Nanobody mutations against molybdopterin synthase sulfur carrier subunit

The target is the molybdopterin synthase sulfur carrier subunit from a Euryarchaeota archaeon: MANYVGCRGTFNCGKPPVLIVASIGEGSFPIRVNGRLAEEFGVSRLSLTVRTPATILDVLDALGTEYPESISTIGEAIPFVSGRHKNATEKLQSGQEITLLMPAAGG

The starting binder is this nanobody, with both chains numbered sequentially: QVQLVESGGGLVQAGGSLRLSCAASGFTDSLFVLAWYRQAPGKEREWVAAIFTNYGRIKYADSVKGRFTISRDNAKNTVYLQMNSLKPEDTAVYYCYVMGGGSYWGQGTQVTVSA

Predicted complex (target, then binder):
Amino acid sequence: MANYVGCRGTFNCGKPPVLIVASIGEGSFPIRVNGRLAEEFGVSRLSLTVRTPATILDVLDALGTEYPESISTIGEAIPFVSGRHKNATEKLQSGQEITLLMPAAGG
Amino acid sequence: QVQLVESGGGLVQAGGSLRLSCAASGFTDSLFVLAWYRQAPGKEREWVAAIFTNYGRIKYADSVKGRFTISRDNAKNTVYLQMNSLKPEDTAVYYCYVMGGGSYWGQGTQVTVSA
């Protein structure tokens, strides 16, 4: 916690200013993929570092940036977080694993 | 209803230029990837260029870097692909692709580059 030493120059020194730490940072998110997406990536698991606070959209954007040839395949995947299907705009908590599941192939 | 309409394809001699347009309408969700794909006869559809709107990044396939430029006009909800120094290998159907609340494809526009 910031010390009171920052009180400046007034003899009616009020409460110290609330130190608001900027919440902008980076977070590393584990990602699991299957099916054609795993084939295109060459791995079934990876991690991405993205700016936080982050949504699933932020992770998908970063993933597409890393694997631009796979953009449309990423768009076909269904995202799950903590075993639950999540909408792309839902917020992520630190270190949550995202699973991207390809829909069942018709053949 | 979401609609993507490509235009600007045609026949051009090698070394020539074409400008493709993709008019987007009916979107109510945030769009976070705008891209162009192409498919030559007998080949799988392949990525060409993309705009990643969240961080403002633009990426190109190695085969088109320095020759193609992707851009957008937000006021018109239109994505462009400027294709310069065209080669016969660029012959393909070009597709607009958008990722937002879902994945959406245009109908495609034919580009034919003669030797």
């Amino acid at each position: 916690m910031a010390n009171y030493v920052g009180c400046r120059g007034t003899f009616n020194c009020g409460k110290p200013p609330v130190l608001i730490v900027a919440s902008i940072g980076e977070g590393s998110f584990p990602i699991r993929v299957n099916g054609r997406l795993a084939e295109e990536f060459g791995v079934s698991r990876l991690s991405l570092t993205v700016r936080t606070p982050a949504t699933i959209l932020d992770v998908l954007d970063a993933l597409g940036t890393e694997y631009p040839e796979s953009i449309s395949t990423i768009g076909e995947a269904i995202p799950f977080v903590s075993g639950r299907h999540k909408n792309a705009t839902e917020k992520l908590q630190s270190g949550q694993e995202i699973t991207l599941l390809m829909p069942a192939a018709g053949g | 209803q979401v609609q993507l309409v490509e235009s600007g394809g045609g026949l051009v001699q090698a070394g020539g230029s074409l400008r493709l347009s993709c008019a987007a309408s009916g979107f109510t969700d945030s769009l976070f990837v705008l891209a162009w794909y192409r498919q030559a006869p007998g080949k799988e559809r392949e990525w060409v260029a993309a705009i990643f709107t969240n961080y403002g990044r633009i990426k190109y396939a190695d085969s088109v870097k320095g020759r193609f430029t992707i851009s957008r006009d937000n006021a018109k909800n239109t994505v462009y692909l400027q294709m310069n120094s065209l080669k016969p290998e660029d012959t393909a159907v070009y597709y607009c692709y958008v990722m937002g609340g879902g994945s959406y494809w245009g109908q495609g526009t034919q580009v034919t580059v003669s030797a």

All structures and outcomes here are computed predictions, and none has been checked at the bench.

Design 1. Starting from the original nanobody as the reference, Y97→W enlarges a CDR3 tyrosine that rests against target I71 and S72. Once this variant is considered, binding is expected to drop sharply. The model cannot place the binder reliably, so there are no new contacts to read. Possibly the indole is too large for this spot.

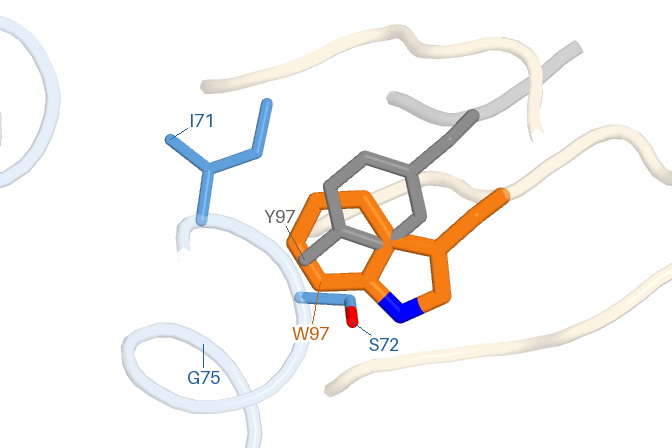
Y97→W beside target I71, S72 and G75, with the old side chain gray, the new one orange and target residues blue. Dashes in these pictures mark polar contacts in a single prediction; some don't hold up in repeat predictions, and the text doesn't count them.

Design 2. M99→Q and S103→Q come together in CDR3, where the methionine touches target I71 and G75 and the serine hydrogen bonds to the G75 backbone. Due to this pair, the predicted interaction is undermined. Q103 keeps that bond and lies against target G75 and E76, but Q99 only grazes G75. Lost hydrophobic packing is a plausible cause, though neither mutation is tested alone.

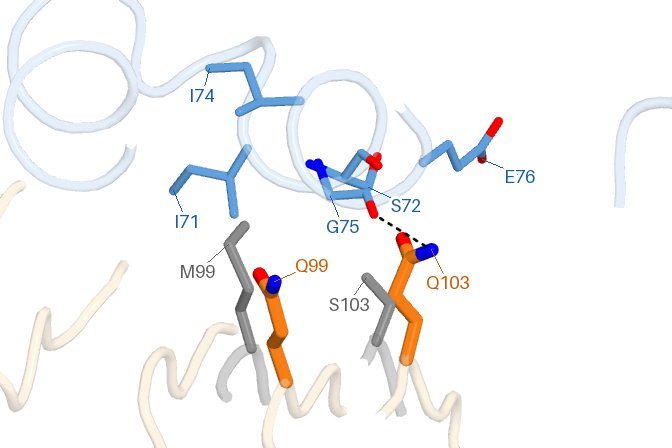
M99→Q and S103→Q near target I71, G75 and E76.

Design 3. F52→N removes a CDR2 ring that covers target D61, G64, T65 and I71. The model suggests that this leaves affinity lower than before. The asparagine hydrogen bonds to D61 but reaches none of the others, and binder N54 loses its hold on D61. A small amide probably cannot replace so broad a surface.

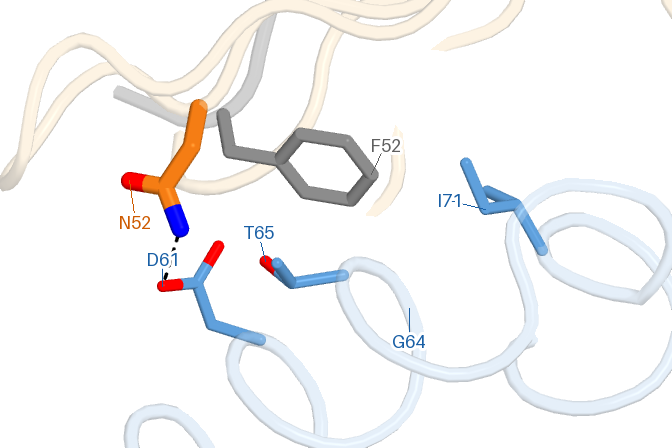
F52→N facing target D61, G64, T65 and I71.

Design 4. V33→R puts a positive charge in CDR1, where valine touches target I71. The model says it strengthens the interface, so this becomes the reference. The arginine lies against target L57 and forms salt bridges with D58 and D61, while binder A35 picks up I71. Pairing with that acidic patch likely explains the gain.

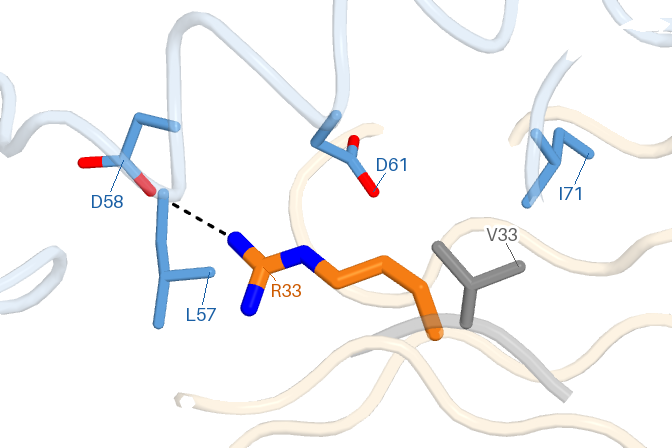
V33→R with target L57, D58, D61 and I71.

Design 5. R33→T replaces that salt-bridging arginine, and M99→L changes a CDR3 residue now touching target L60, I74 and G75. Here the pair raises predicted binding, and both mutations enter the reference. T33 hydrogen bonds to target D61 and contacts I71, while L99 only brushes its surroundings. Threonine may suit this boundary by offering a hydroxyl to the acid and a methyl to the isoleucine, but this comparison alone cannot divide the credit.

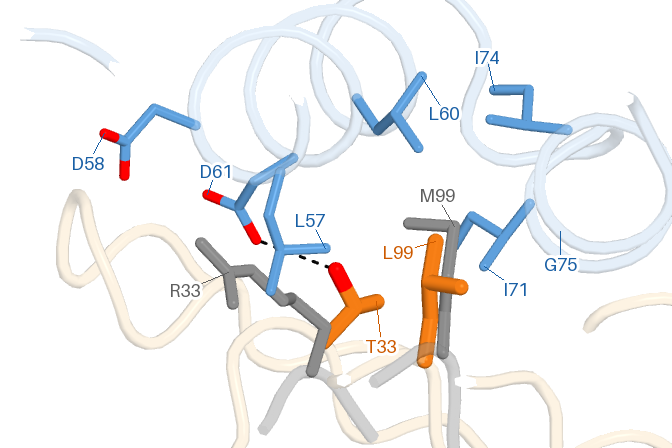
R33→T and M99→L among target L57, D58, L60, D61, I71, I74 and G75.

Design 6. T33→R swaps the threonine between target D61 and I71 back to arginine, keeping binder L99. With this variant, binding is expected to fall far below the reference. R33 touches target L57 and forms a salt bridge with D61, though not with D58 this time. This isolates position 33: alongside L99, threonine is much preferred, perhaps because a compact fit matters more than charge.

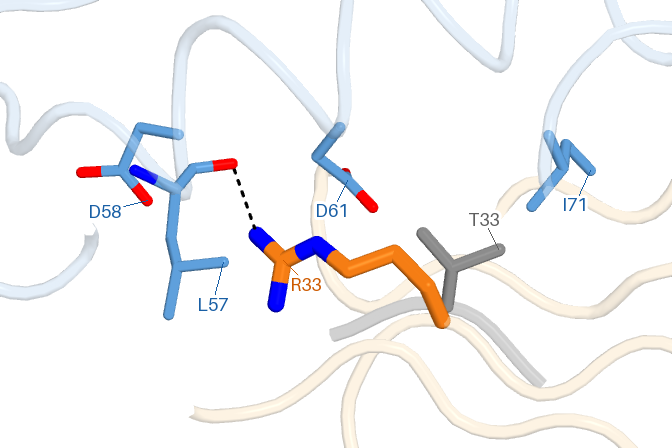
T33→R beside target L57, D58, D61 and I71.

Design 7. T33→Q lengthens the residue contacting target D61 and I71, while Y55→K replaces a CDR2 tyrosine lying against target R51. Owing to these mutations, the modelled interaction is weakened. Q33 makes only glancing contacts, without the D61 hydrogen bond, and K55 finds no stable partner. Glutamine may be too long to bond well, although the lysine could also contribute.

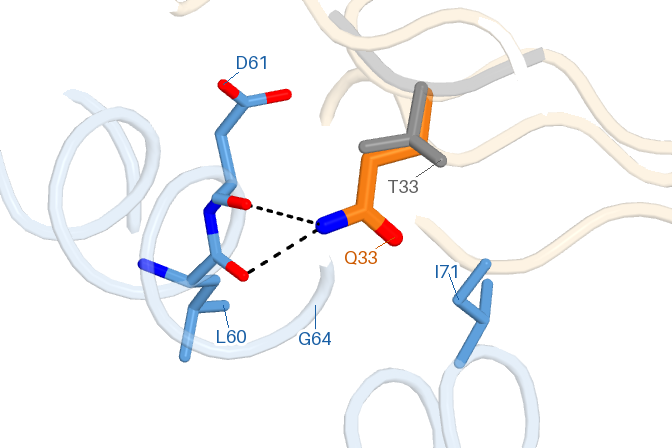
T33→Q near target L60, D61, G64 and I71.

Design 8. Y55→E changes only the tyrosine against target R51, this time to an acid. The model suggests that affinity stays about where it was, and the reference keeps Y55. The glutamate makes no lasting target contact, even with the oppositely charged R51. The tyrosine's packing therefore seems to be worth little in this background.

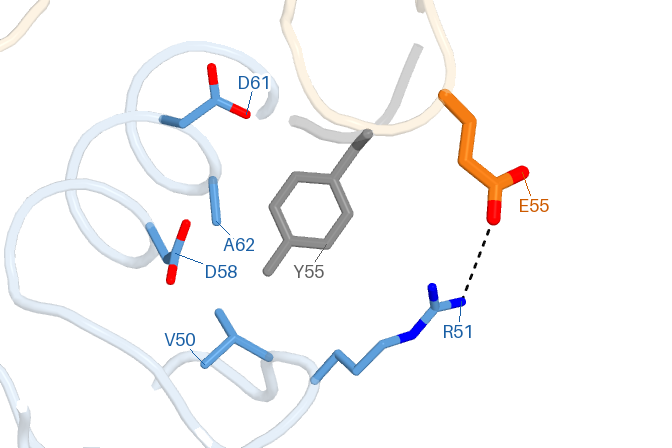
Y55→E with target V50, R51, D58, D61 and A62.

Design 9. F52→N is now made in the reference carrying T33 and L99, where the ring still spans target D61, G64, T65 and I71. The model says it weakens the interface severely. N52 merely skims D61 and T65, without the hydrogen bond seen in design 3, so apparently little offsets the missing ring.

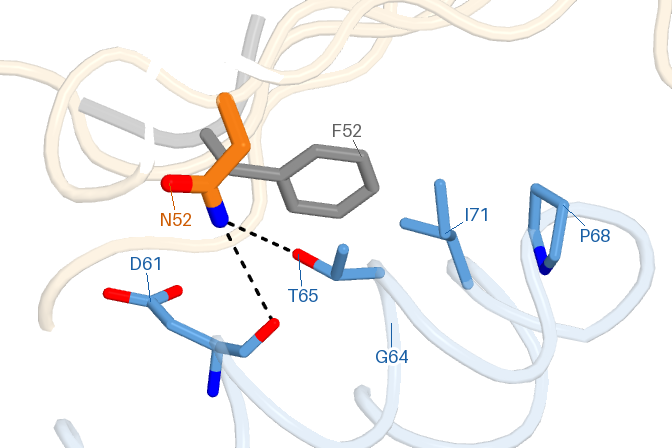
F52→N against target D61, G64, T65, P68 and I71.

Design 10. F32→Y adds a hydroxyl to a CDR1 ring resting on target L57 and D61. Here the mutation raises computed binding, and it joins the reference. Y32 preserves those contacts while also touching and hydrogen bonding to target D58. The likely advantage is that it gains a polar partner without giving up aromatic packing.

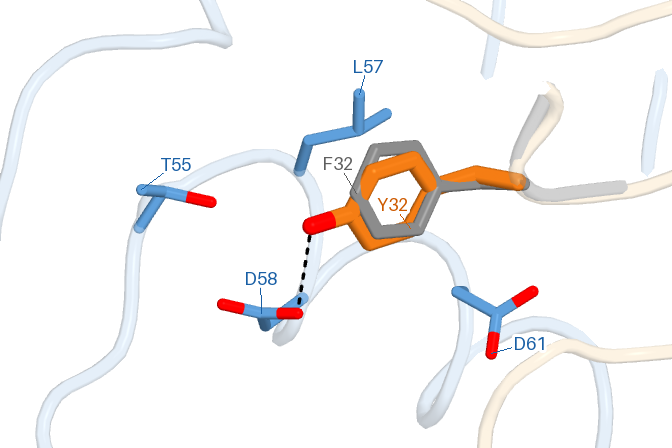
F32→Y beside target T55, L57, D58 and D61.

Design 11. N54→Y enlarges a CDR2 residue that touches target A62 and T65 and bonds to D61 through its backbone. With the tyrosine in place, binding is expected to decrease relative to the reference. Y54 keeps the backbone bond, contacts target D58 and D61, and hydrogen bonds to the R51 backbone. However, the binder shifts, and its Y55 loses a hydrogen bond to target E26 while its L99 leaves target L57. Accommodating the ring may cost more than it returns.

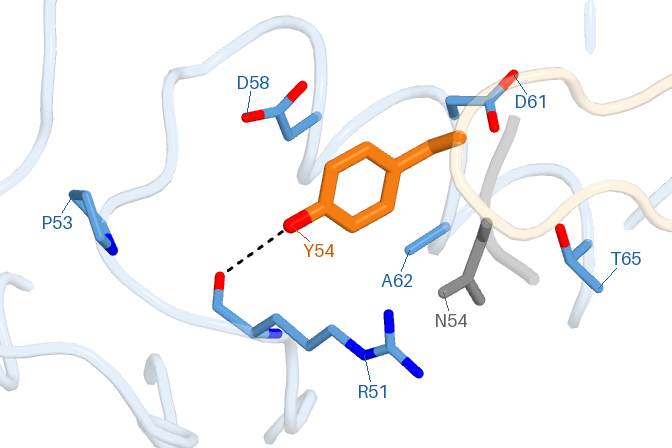
N54→Y among target R51, D58, D61, A62 and T65.

Design 12. F52→L puts an aliphatic side chain in place of the ring over target D61, G64, T65 and I71. Due to this mutation, the predicted interaction suffers. Leucine retains D61, G64 and T65 but misses I71, which also loses contact with binder W47. Hydrophobicity alone seems insufficient without the reach of phenylalanine.

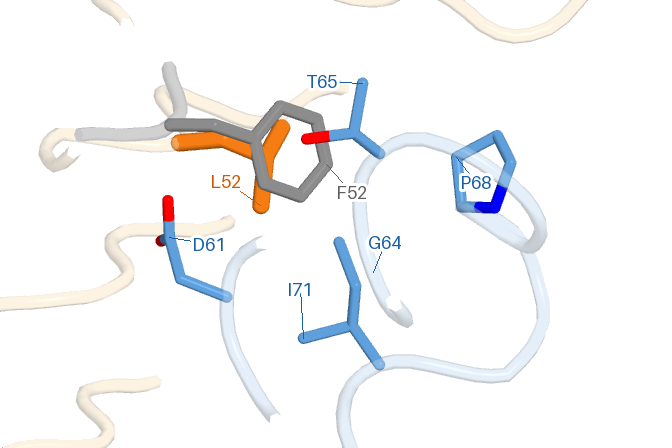
F52→L facing target D61, G64, T65, P68 and I71.

Design 13. T33→Y places a large ring where threonine bonds to target D61 and touches I71. The model suggests that this leaves affinity far lower than before. Y33 reaches target L60, G64, I71 and I74 and bonds to the L60 backbone, but the binder moves and its Y32 stops packing against target D58 and D61. The bulky ring probably makes its contacts at its neighbors' expense.

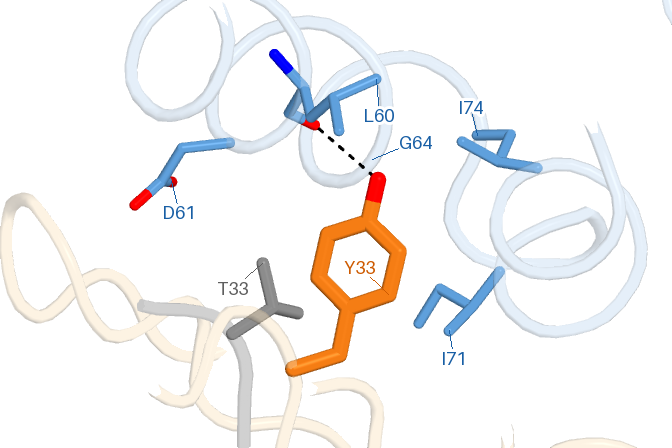
T33→Y with target L60, D61, G64, I71 and I74.

Design 14. Y97→S and L99→V shrink CDR3 residues, the first touching target I71 and S72 and the second now touching L57 and L60. The model says the pair greatly weakens the interface. No dependable bound arrangement emerges, so contacts cannot explain the result. Lost packing is a reasonable guess, with neither mutation singled out.

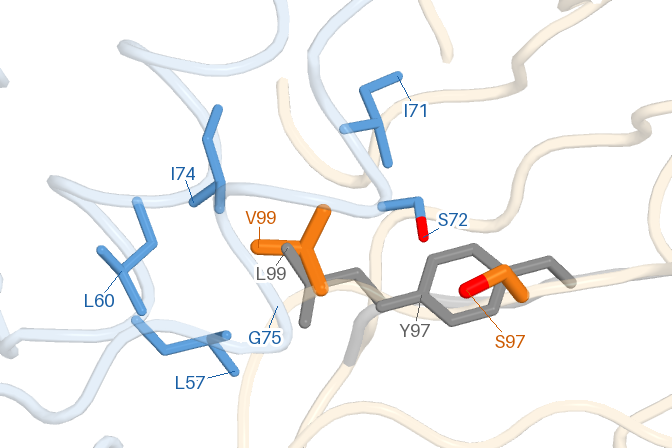
Y97→S and L99→V near target L57, L60, I71 and S72.

Design 15. N54→G removes the binder side chain lying against target A62 and T65. Here the mutation lowers predicted binding. The backbone bond to target D61 survives, but that packing disappears, and binder Y55 trades target E26 for V50 and the R51 backbone. Reduced contact and a more flexible loop could both play a part.

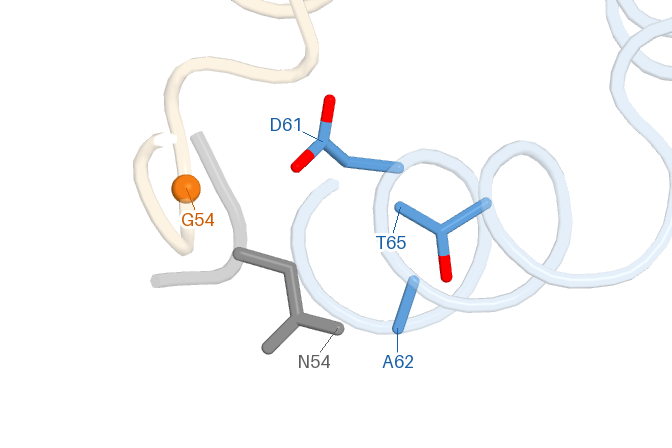
N54→G beside target D61, A62 and T65.

Design 16. F52→D introduces an acid where the ring covers target D61, G64, T65 and I71. For this variant, binding is expected to decrease steeply from the reference. D52 hydrogen bonds to T65 but sits close to the negatively charged D61 and reaches neither G64 nor I71. Repulsion likely compounds the loss of the ring.

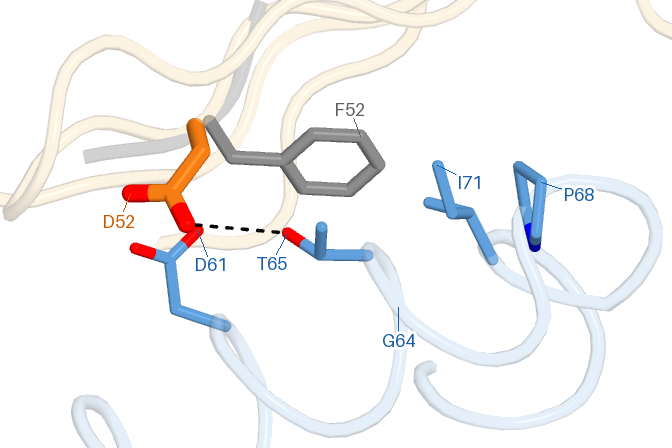
F52→D against target D61, G64, T65, P68 and I71.

Design 17. F52→S replaces the same ring, spanning target D61 to I71, with a short hydroxyl side chain. Due to this mutation, the modelled interaction is undermined. Serine hydrogen bonds to D61, but the binder shifts, its T53 loses a backbone bond to D61, and its W47 leaves target I71. Again, a local polar bond appears a poor trade for broad packing.

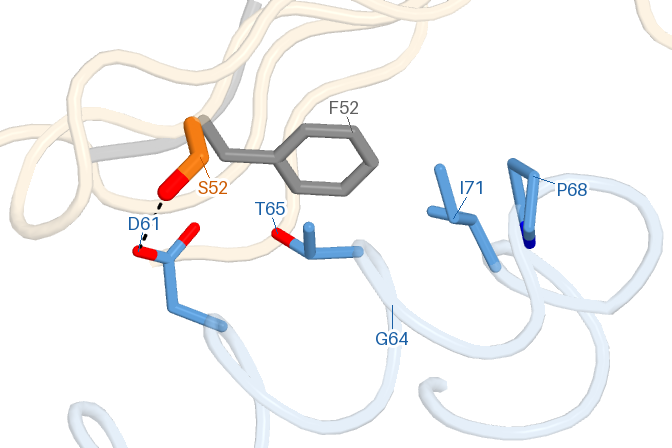
F52→S with target D61, G64, T65, P68 and I71.

The best overall is design 10, which carries F32→Y, V33→T and M99→L relative to the start. Its interface is modelled with confidence, and it is predicted to bind far better than the original nanobody.

Its sequence is: QVQLVESGGGLVQAGGSLRLSCAASGFTDSLYTLAWYRQAPGKEREWVAAIFTNYGRIKYADSVKGRFTISRDNAKNTVYLQMNSLKPEDTAVYYCYVLGGGSYWGQGTQVTVSA

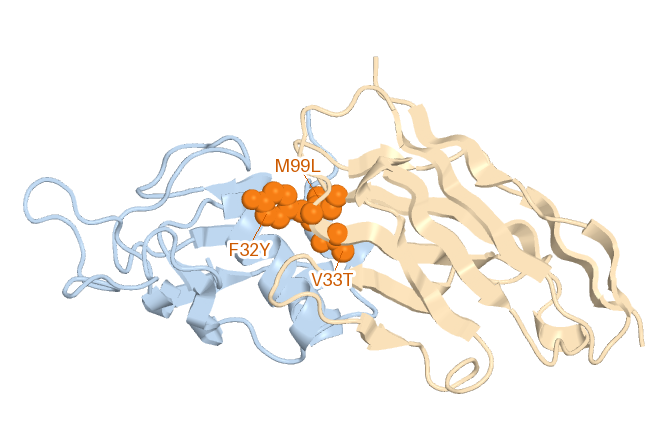
The whole final complex, with the target pale blue, the binder pale orange and the mutated side chains Y32, T33 and L99 as orange spheres.

On the target's acidic helix, the predictions favor well-fitted hydrogen bond donors: binder Y32 for target D58, and a compact T33 that meets both target D61 and I71. Arginine at binder position 33 beats valine but loses to threonine alongside L99, and tyrosine fares very poorly there. Binder position 52 favors phenylalanine across target D61, G64, T65 and I71. Every smaller replacement tried does worse, and an acid beside D61 is especially worth avoiding. Binder N54 is preferred to both glycine and tyrosine, whereas position 55 tolerates glutamate in the background tested.

Around target I71 and S72, the predictions favor keeping binder Y97, since both enlarging it and shrinking it together with L99 are very costly. The binder's framework aromatics Y37, W47 and W105 also contact this region, although none is varied. Binder L99 offers a hydrophobic side chain to target L57 and L60, with no separate benefit established. Overall, the predictions favor adding polar contacts while preserving existing packing, and avoiding bulk that displaces neighboring residues.